Target: Phage ABA sandwich domain-containing protein, from Bacteroidota: MTKEERLKLSREPIIWTGDLLDDCTAEWAGLMLRAEWMDEEYWWWAVYDMVNNEETVDSSNEYESIFIGAAAARAKAESVAGAYLAKILTT

Starting nanobody, numbered sequentially along the chain: QVQLQESGGGLVQPGGSLRLSCAASGTTVNLGVMGWYRQAPGKERELVASIFKGGSTRYAESVEGRFTISRDNVKNTLYLQMNSLKPEDTAMYYCRDPEHRSWGQGTQVTVSS

Structure prediction before any mutation:
Amino acid sequence: MTKEERLKLSREPIIWTGDLLDDCTAEWAGLMLRAEWMDEEYWWWAVYDMVNNEETVDSSNEYESIFIGAAAARAKAESVAGAYLAKILTT
Amino acid sequence: QVQLQESGGGLVQPGGSLRLSCAASGTTVNLGVMGWYRQAPGKERELVASIFKGGSTRYAESVEGRFTISRDNVKNTLYLQMNSLKPEDTAMYYCRDPEHRSWGQGTQVTVSS
Repeated sequence: MTKEERLKLSREPIIWTGDLLDDCTAEWAGLMLRAEWMDEEYWWWAVYDMVNNEETVDSSNEYESIFIGAAAARAKAESVAGAYLAKILTT
Repeated sequence: QVQLQESGGGLVQPGGSLRLSCAASGTTVNLGVMGWYRQAPGKERELVASIFKGGSTRYAESVEGRFTISRDNVKNTLYLQMNSLKPEDTAMYYCRDPEHRSWGQGTQVTVSS
């Protein structure tokens, strides 16, 4: 996938699939975004660059004692994904 | 990929102890957040304990002070030391690695006199 193809795809909305109450995923512009329930007030999240050897862009693994709910975890992953993509498309 | 295998369950009397193990194999150099879950018949799965990449730990209120989660990064093994066991701890216990979307088959813990 080229940078130009990723730019085109980045104009589309991020669509989450799977179980929004347990384990859900979004594929967006060559990125994979994930959010997974761990308990009522703690959701695990991650962003991977599937174009760059499935490299982890960022995830909950890099933080401790962060309590975020379902929507907040998805929003965090989306924010990370957008910032990362903007960075790699300008370099 | 990471594969997980739980062991160490069994039948134990109230007040007894068990140590559960979860052996992780595959690409395990940088294990992240992992947890132990349990599910009793007719109940929803619940997070019992979690361990973070930096080594801090978190427990469900129902097990705090009785259970201890730990990880051996040389053996790539997650442990749950369970002390002062109660009948309400009876459940199937699973380890989970959210990053690798892995569940094992679970190990049964039964606390009964």

All structures here are computed models, and every change in binding is a model's prediction rather than something observed in an experiment.

### Design 1: V33->I/S50->T/P98->V

In the starting nanobody, V33 in CDR1 packed on target M38, W44 and N61 and made a backbone H-bond to N61. S50 in CDR2 only grazed M38. P98 in CDR3 made a backbone H-bond to R34 and packed on E36 and W44. The triple substitution was predicted to bind more tightly than the start and became the incumbent, so all three changes were carried forward. I33 kept its backbone bond to N61 and packed on M38 and S60 as well, while V98 lay against M38 and W44. Elsewhere, the binder's R96 gained an H-bond to the backbone of W37, but R58 lost its salt bridge with D39. The larger nonpolar I33 may suit this partly greasy patch, though the three contributions cannot be separated.

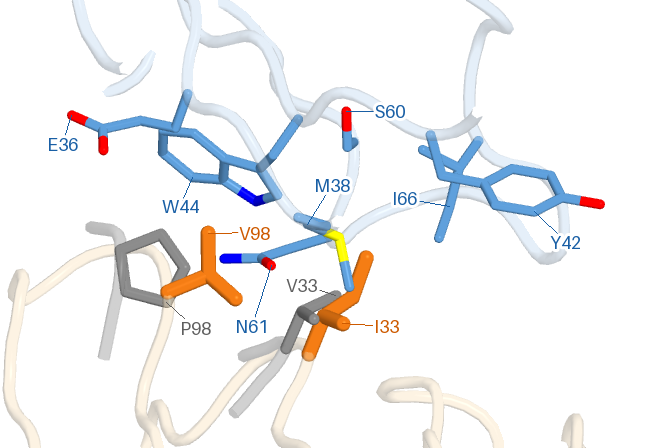
V33->I and P98->V in close-up, old side chains gray and new ones orange, with target residues including M38, W44, S60 and N61 in blue. Only one of the repeated predictions is pictured each time, with dashes for its possible hydrogen bonds; some don't hold up in repeat predictions, and the text doesn't count them.

### Design 2: G32->F/R96->W

G32, in CDR1, made only slight contact with target N61. R96, in CDR3, formed a salt bridge with E36 and an H-bond to the backbone of W37. With both replaced, the design was strongly disfavored by the calculation, and the incumbent stayed. Neither new side chain was placed reliably, so there are no new contacts to interpret. Tryptophan carries no charge to pair with E36, which may be part of the problem, but the bulk added at position 32 could matter just as much.

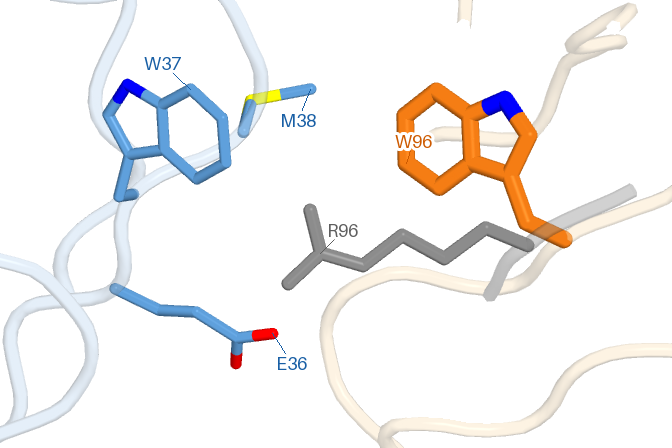
R96->W beside target residues E36, W37 and M38.

### Design 3: G55->K/E99->F/R101->E

G55, in CDR2, sat at the edge of target E64. In CDR3, E99 made a backbone H-bond to R34, packed on W44 and H-bonded to Y48 and N61, while R101 paired with E36 despite having R34 close by. The combined substitution was predicted to bind far more weakly and was dropped. The model gave no dependable placement for any of the three new residues. R101->E puts a negative charge where a positive one had faced E36, a plausible source of repulsion, but the test does not show which change did the damage.

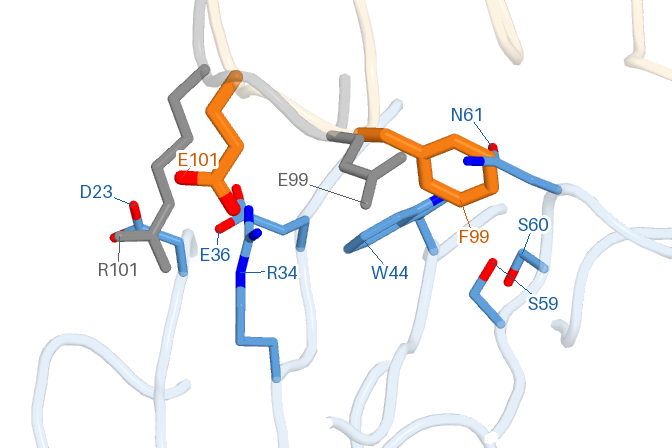
E99->F and R101->E, laid onto the earlier design's pose, with target residues including R34, E36, W44 and N61.

### Design 4: G32->L/S56->D

This design changed G32 again, along with S56 in CDR2, whose side chain H-bonded to target E64. The calculation came out heavily against the pair, leaving the incumbent in place. Neither L32 nor D56 had a trustworthy position in the model. An aspartate facing E64 would set two negative charges against each other, which probably hurt, though the share owed to L32 is unknown.

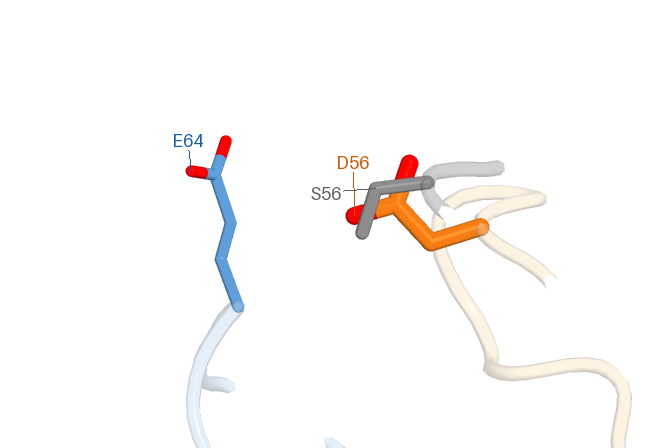
S56->D next to target residue E64.

### Design 5: G54->L

G54, in CDR2, had no side chain to offer and touched the target through a backbone H-bond to E64. Replacing it alone was favored by a large margin, and L54 was carried forward in the new incumbent. The backbone bond survived, and the leucine side chain now packed on E64. Nearby, S56 added its own backbone H-bond to E64, and L47 in the framework gained one to D39. Some packing by I33 and Y37 was lost. The added side chain surface probably helped, but these modest shifts do not fully explain so large a predicted gain.

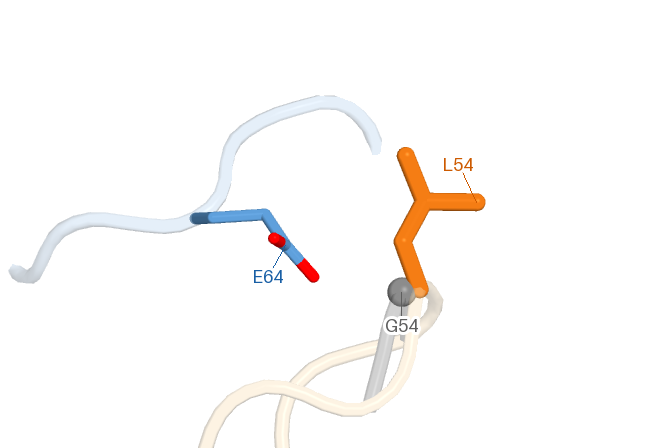
G54->L at target residue E64.

### Design 6: K53->I/R96->G

K53, in CDR2, packed on target N61 and formed a salt bridge with E62; R96 still held E36 and the backbone of W37. Removing both side chains' charges was predicted to weaken binding severely, and the incumbent was kept. Neither I53 nor G96 could be placed with assurance. The likely reason is the loss of two positive charges that had faced acidic target residues, although the design cannot say which loss weighed more.

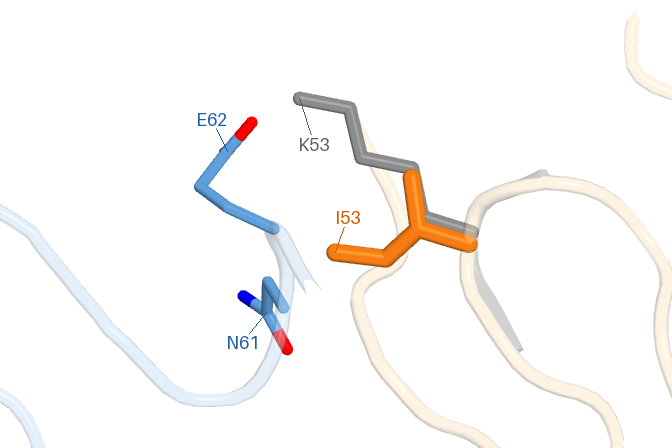
K53->I, laid onto the earlier design's pose, with target residues N61 and E62.

### Design 7: I33->V/R96->K

By now I33 packed on target W44, S60 and N61 and kept its backbone H-bond to N61, while R96 made the same two contacts as before. This milder pair was still predicted to bind far more weakly, so neither change was adopted. V33 kept the backbone bond and packed on M38 and W44, but no longer on S60 or N61. K96 kept the salt bridge with E36 and lost the H-bond to the W37 backbone. Charge alone therefore may not be enough at position 96, though the smaller V33 may share the blame.

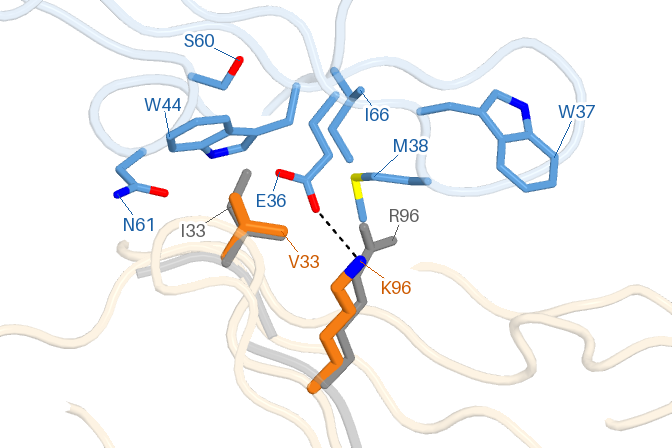
I33->V and R96->K among target residues including E36, W37, W44, S60 and N61.

### Design 8: T50->D/S56->T

T50 lightly touched target M38 and I66. S56 met E64 through its backbone, through a side chain H-bond and by packing. The two substitutions together were strongly disfavored by the calculation, and the incumbent held. The model was unsure where either new side chain belonged. A charged aspartate beside nonpolar M38 and I66 is a reasonable suspect, but S56->T was not tested apart from it.

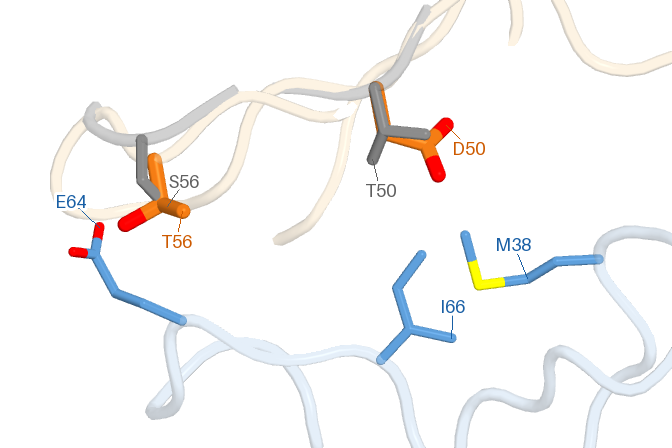
S56->T and T50->D, laid onto the earlier design's pose, with target residues M38, E64 and I66.

### Design 9: T50->E

Here position 50 was changed alone, starting from the same light contact between T50 and target M38 and I66. The glutamate was predicted to cost a great deal of affinity and was rejected. Its placement was too uncertain to read contacts from. As a single change, it suggests that a longer, negatively charged side chain is poorly suited to this mostly nonpolar spot.

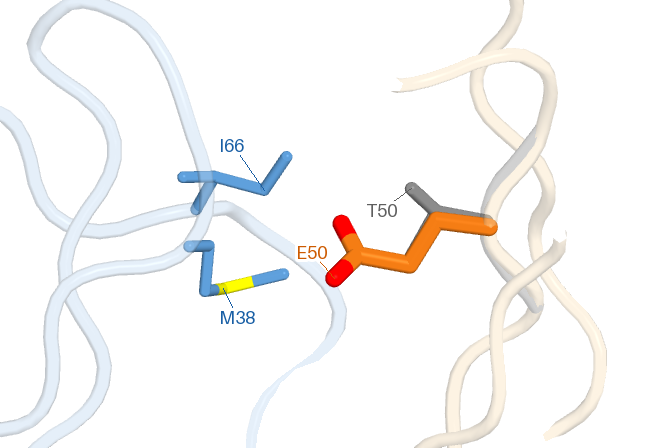
T50->E, laid onto the earlier design's pose, with target residues M38 and I66.

### Design 10: R96->Y

This substitution isolated R96, with its salt bridge to target E36 and its H-bond to the W37 backbone. The tyrosine version was predicted to bind more weakly, by a plain margin, and the arginine stayed. Y96 kept an H-bond to E36 but lost the charge pairing and the bond to W37, and the binder's R101 stopped packing on E36. A neutral side chain is probably a poorer partner for the acidic E36.

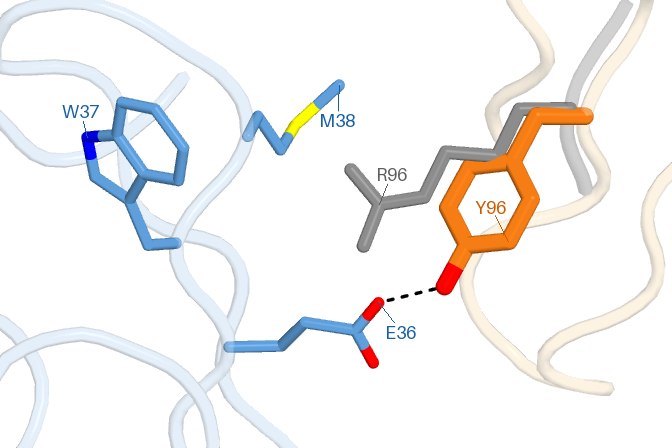
R96->Y with target residues E36, W37 and M38.

### Design 11: I33->M/L54->Y/S56->D

The three residues replaced were I33, resting on target W44, S60 and N61, and L54 and S56, both bonded to and packed on E64. Predicted binding dropped sharply, and none of the changes was kept. M33 retained the backbone bond to N61 and packed on M38 and W44. Y54 turned to E62, giving up its contacts with E64, and D56 sat close to E64 with like charge. That repulsion likely contributed, but the effects of M33 and Y54 are mixed in with it.

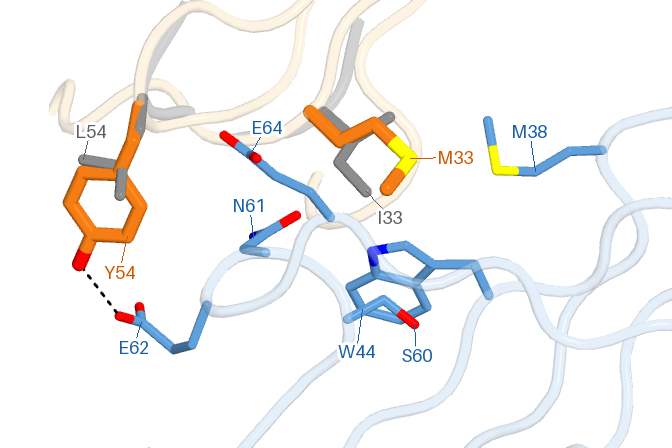
I33->M and L54->Y with target residues including M38, W44, N61, E62 and E64.

### Design 12: S56->N

S56 was now changed by itself, from the same backbone, side chain and packing contacts with target E64. The asparagine was disfavored by the calculation, and the serine remained. N56 still packed on E64 but made neither H-bond, and neighboring L54 lost both its backbone bond and its packing there. Asparagine is polar too, so polarity alone does not seem sufficient; its larger size may disturb this part of the loop.

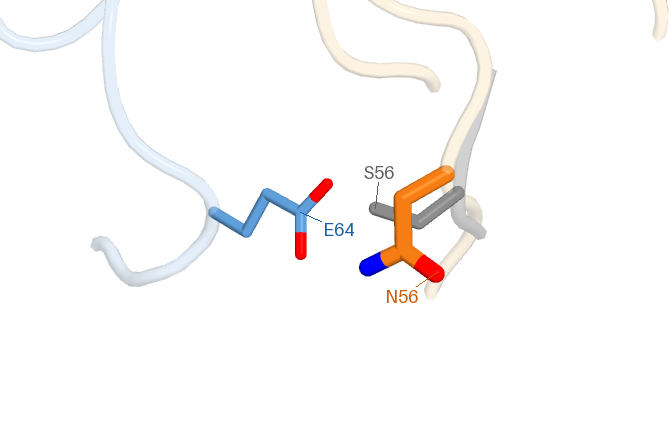
S56->N facing target residue E64.

### Design 13: G55->L

In the incumbent, G55 made a backbone H-bond to target E64. Putting leucine there left predicted binding about the same, so the glycine was retained. L55 lost the bond and only brushed E64. The contacts do not show what made up for that loss.

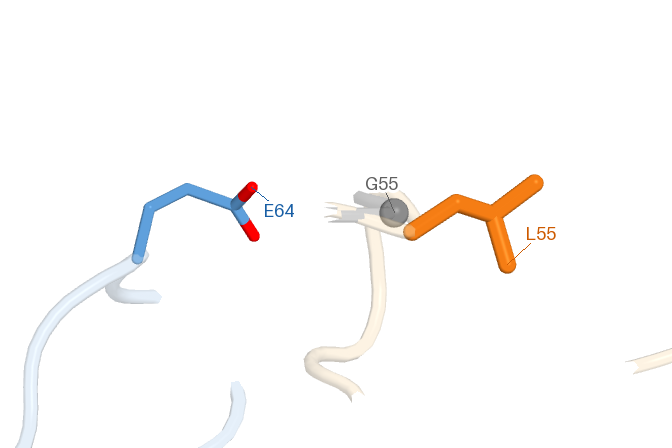
G55->L near target residue E64.

### Design 14: E99->P

E99 reached several target residues at once: a backbone H-bond to R34, packing on W44, and H-bonds to Y48 and N61. The single change to proline was predicted to be severely damaging, and E99 was kept. The model offered no reliable position for P99. Proline lacks the polar, charged side chain that had bonded to Y48 and N61, which probably accounts for much of the drop.

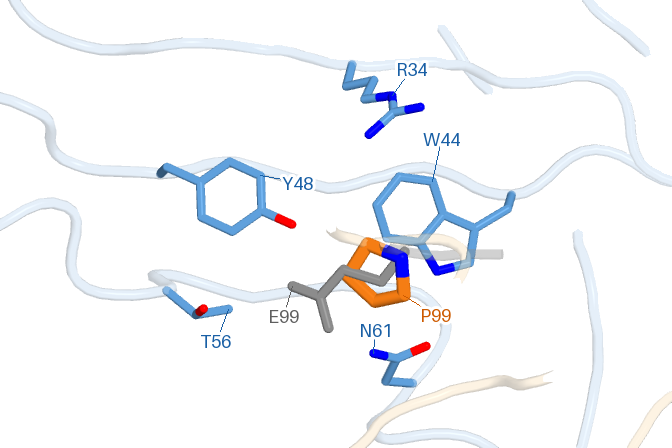
E99->P among target residues R34, W44, Y48, T56 and N61.

### Design 15: F52->I

F52, in CDR2, packed on target E64, S65 and I66. Isoleucine in its place was predicted to bind much more weakly, and the phenylalanine stayed. I52 packed only on E64, and both L54 and S56 lost their backbone H-bonds to that residue. The smaller, non-aromatic side chain probably covers too little of this loop.

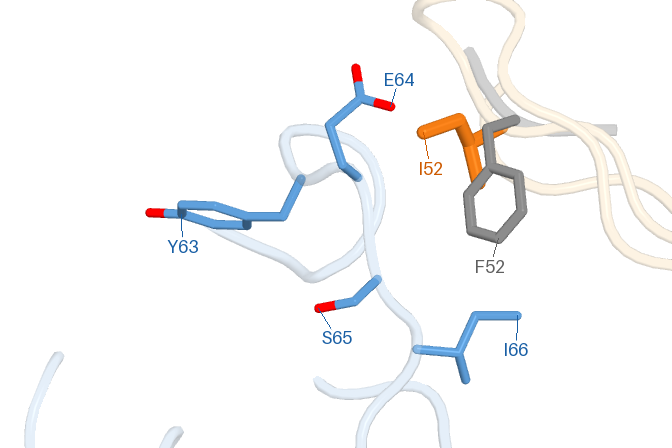
F52->I with target residues Y63, E64, S65 and I66.

### Design 16: S56->G/R96->P

This pair removed the side chain of S56, which bonded to target E64, and the charge of R96, which paired with E36. The calculation was strongly against it, and the incumbent survived. Neither G56 nor P96 was confidently located. Losing the positive charge opposite E36 probably mattered, in line with R96->Y, but the cost of S56->G remains unresolved.

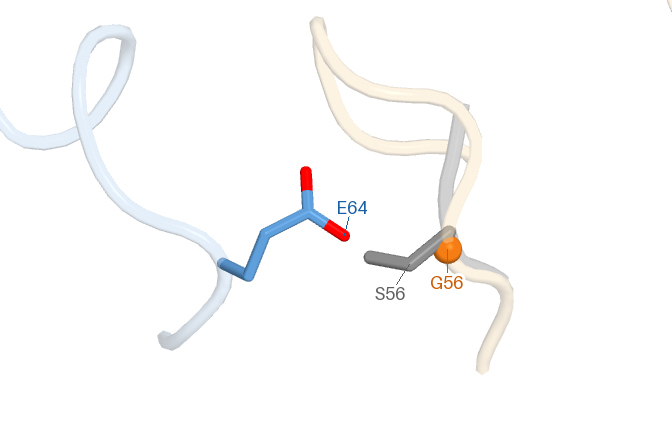
S56->G at target residue E64.

### Design 17: T28->V/K53->R

T28, in CDR1, had no steady contact with the target. K53 packed on N61 and formed a salt bridge with E62. Together the substitutions were predicted to bind more tightly, and both entered the incumbent. V28 still made no steady contact. R53 kept the packing and the salt bridge, and its backbone added an H-bond to E64. Arginine preserves the positive charge that suits E62, but any share of the gain due to V28 cannot be excluded.

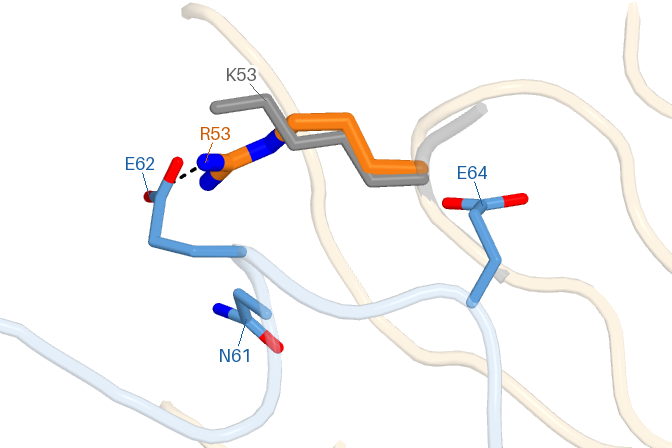
K53->R with target residues N61, E62 and E64.

### What this target wants from a binder

Design 17 was the overall best, predicted to bind far more tightly than the start, and carries V33->I, S50->T, P98->V, G54->L, T28->V and K53->R: QVQLQESGGGLVQPGGSLRLSCAASGTVVNLGIMGWYRQAPGKERELVATIFRLGSTRYAESVEGRFTISRDNVKNTLYLQMNSLKPEDTAMYYCRDVEHRSWGQGTQVTVSS

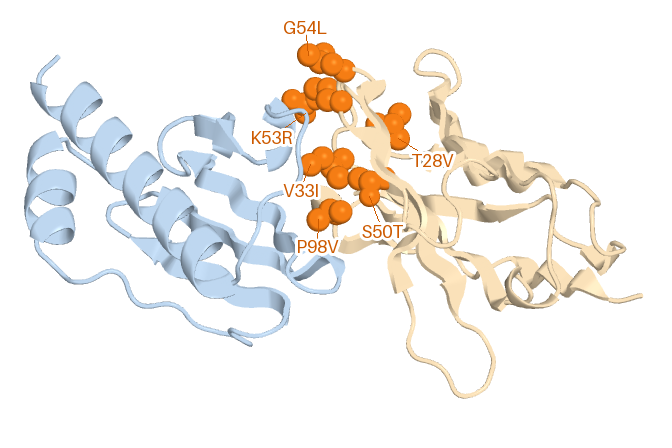
The whole final complex, with the target pale blue, the binder pale orange, and the side chains that differ from the start shown as orange spheres.

The predictions favor a binder that answers the target's acidic residues with positive charge. Arginine at 96, facing E36, has the clearest support: tyrosine alone was worse, and every other replacement appeared in a losing combination. At 53, a positive side chain facing E62 looks preferable, with arginine a promising choice, though position 53 was never tested alone.

Around E64, the predictions favor leucine at 54, phenylalanine at 52 and serine at 56. Asparagine at 56 was worse by itself; aspartate, threonine and glycine failed only alongside other changes. Position 55 tolerated leucine with no clear benefit.

E99 is best left alone, given its bonds to Y48 and N61 and the failure of proline. Position 50 appears to want a small, uncharged residue, since glutamate alone was harmful. Isoleucine at 33 and valine at 98 are reasonable nonpolar choices near W44, but their separate effects are unknown. Above all, the predictions advise against placing negative charge near E64 or the M38 and I66 patch, and against giving up the arginine that faces E36.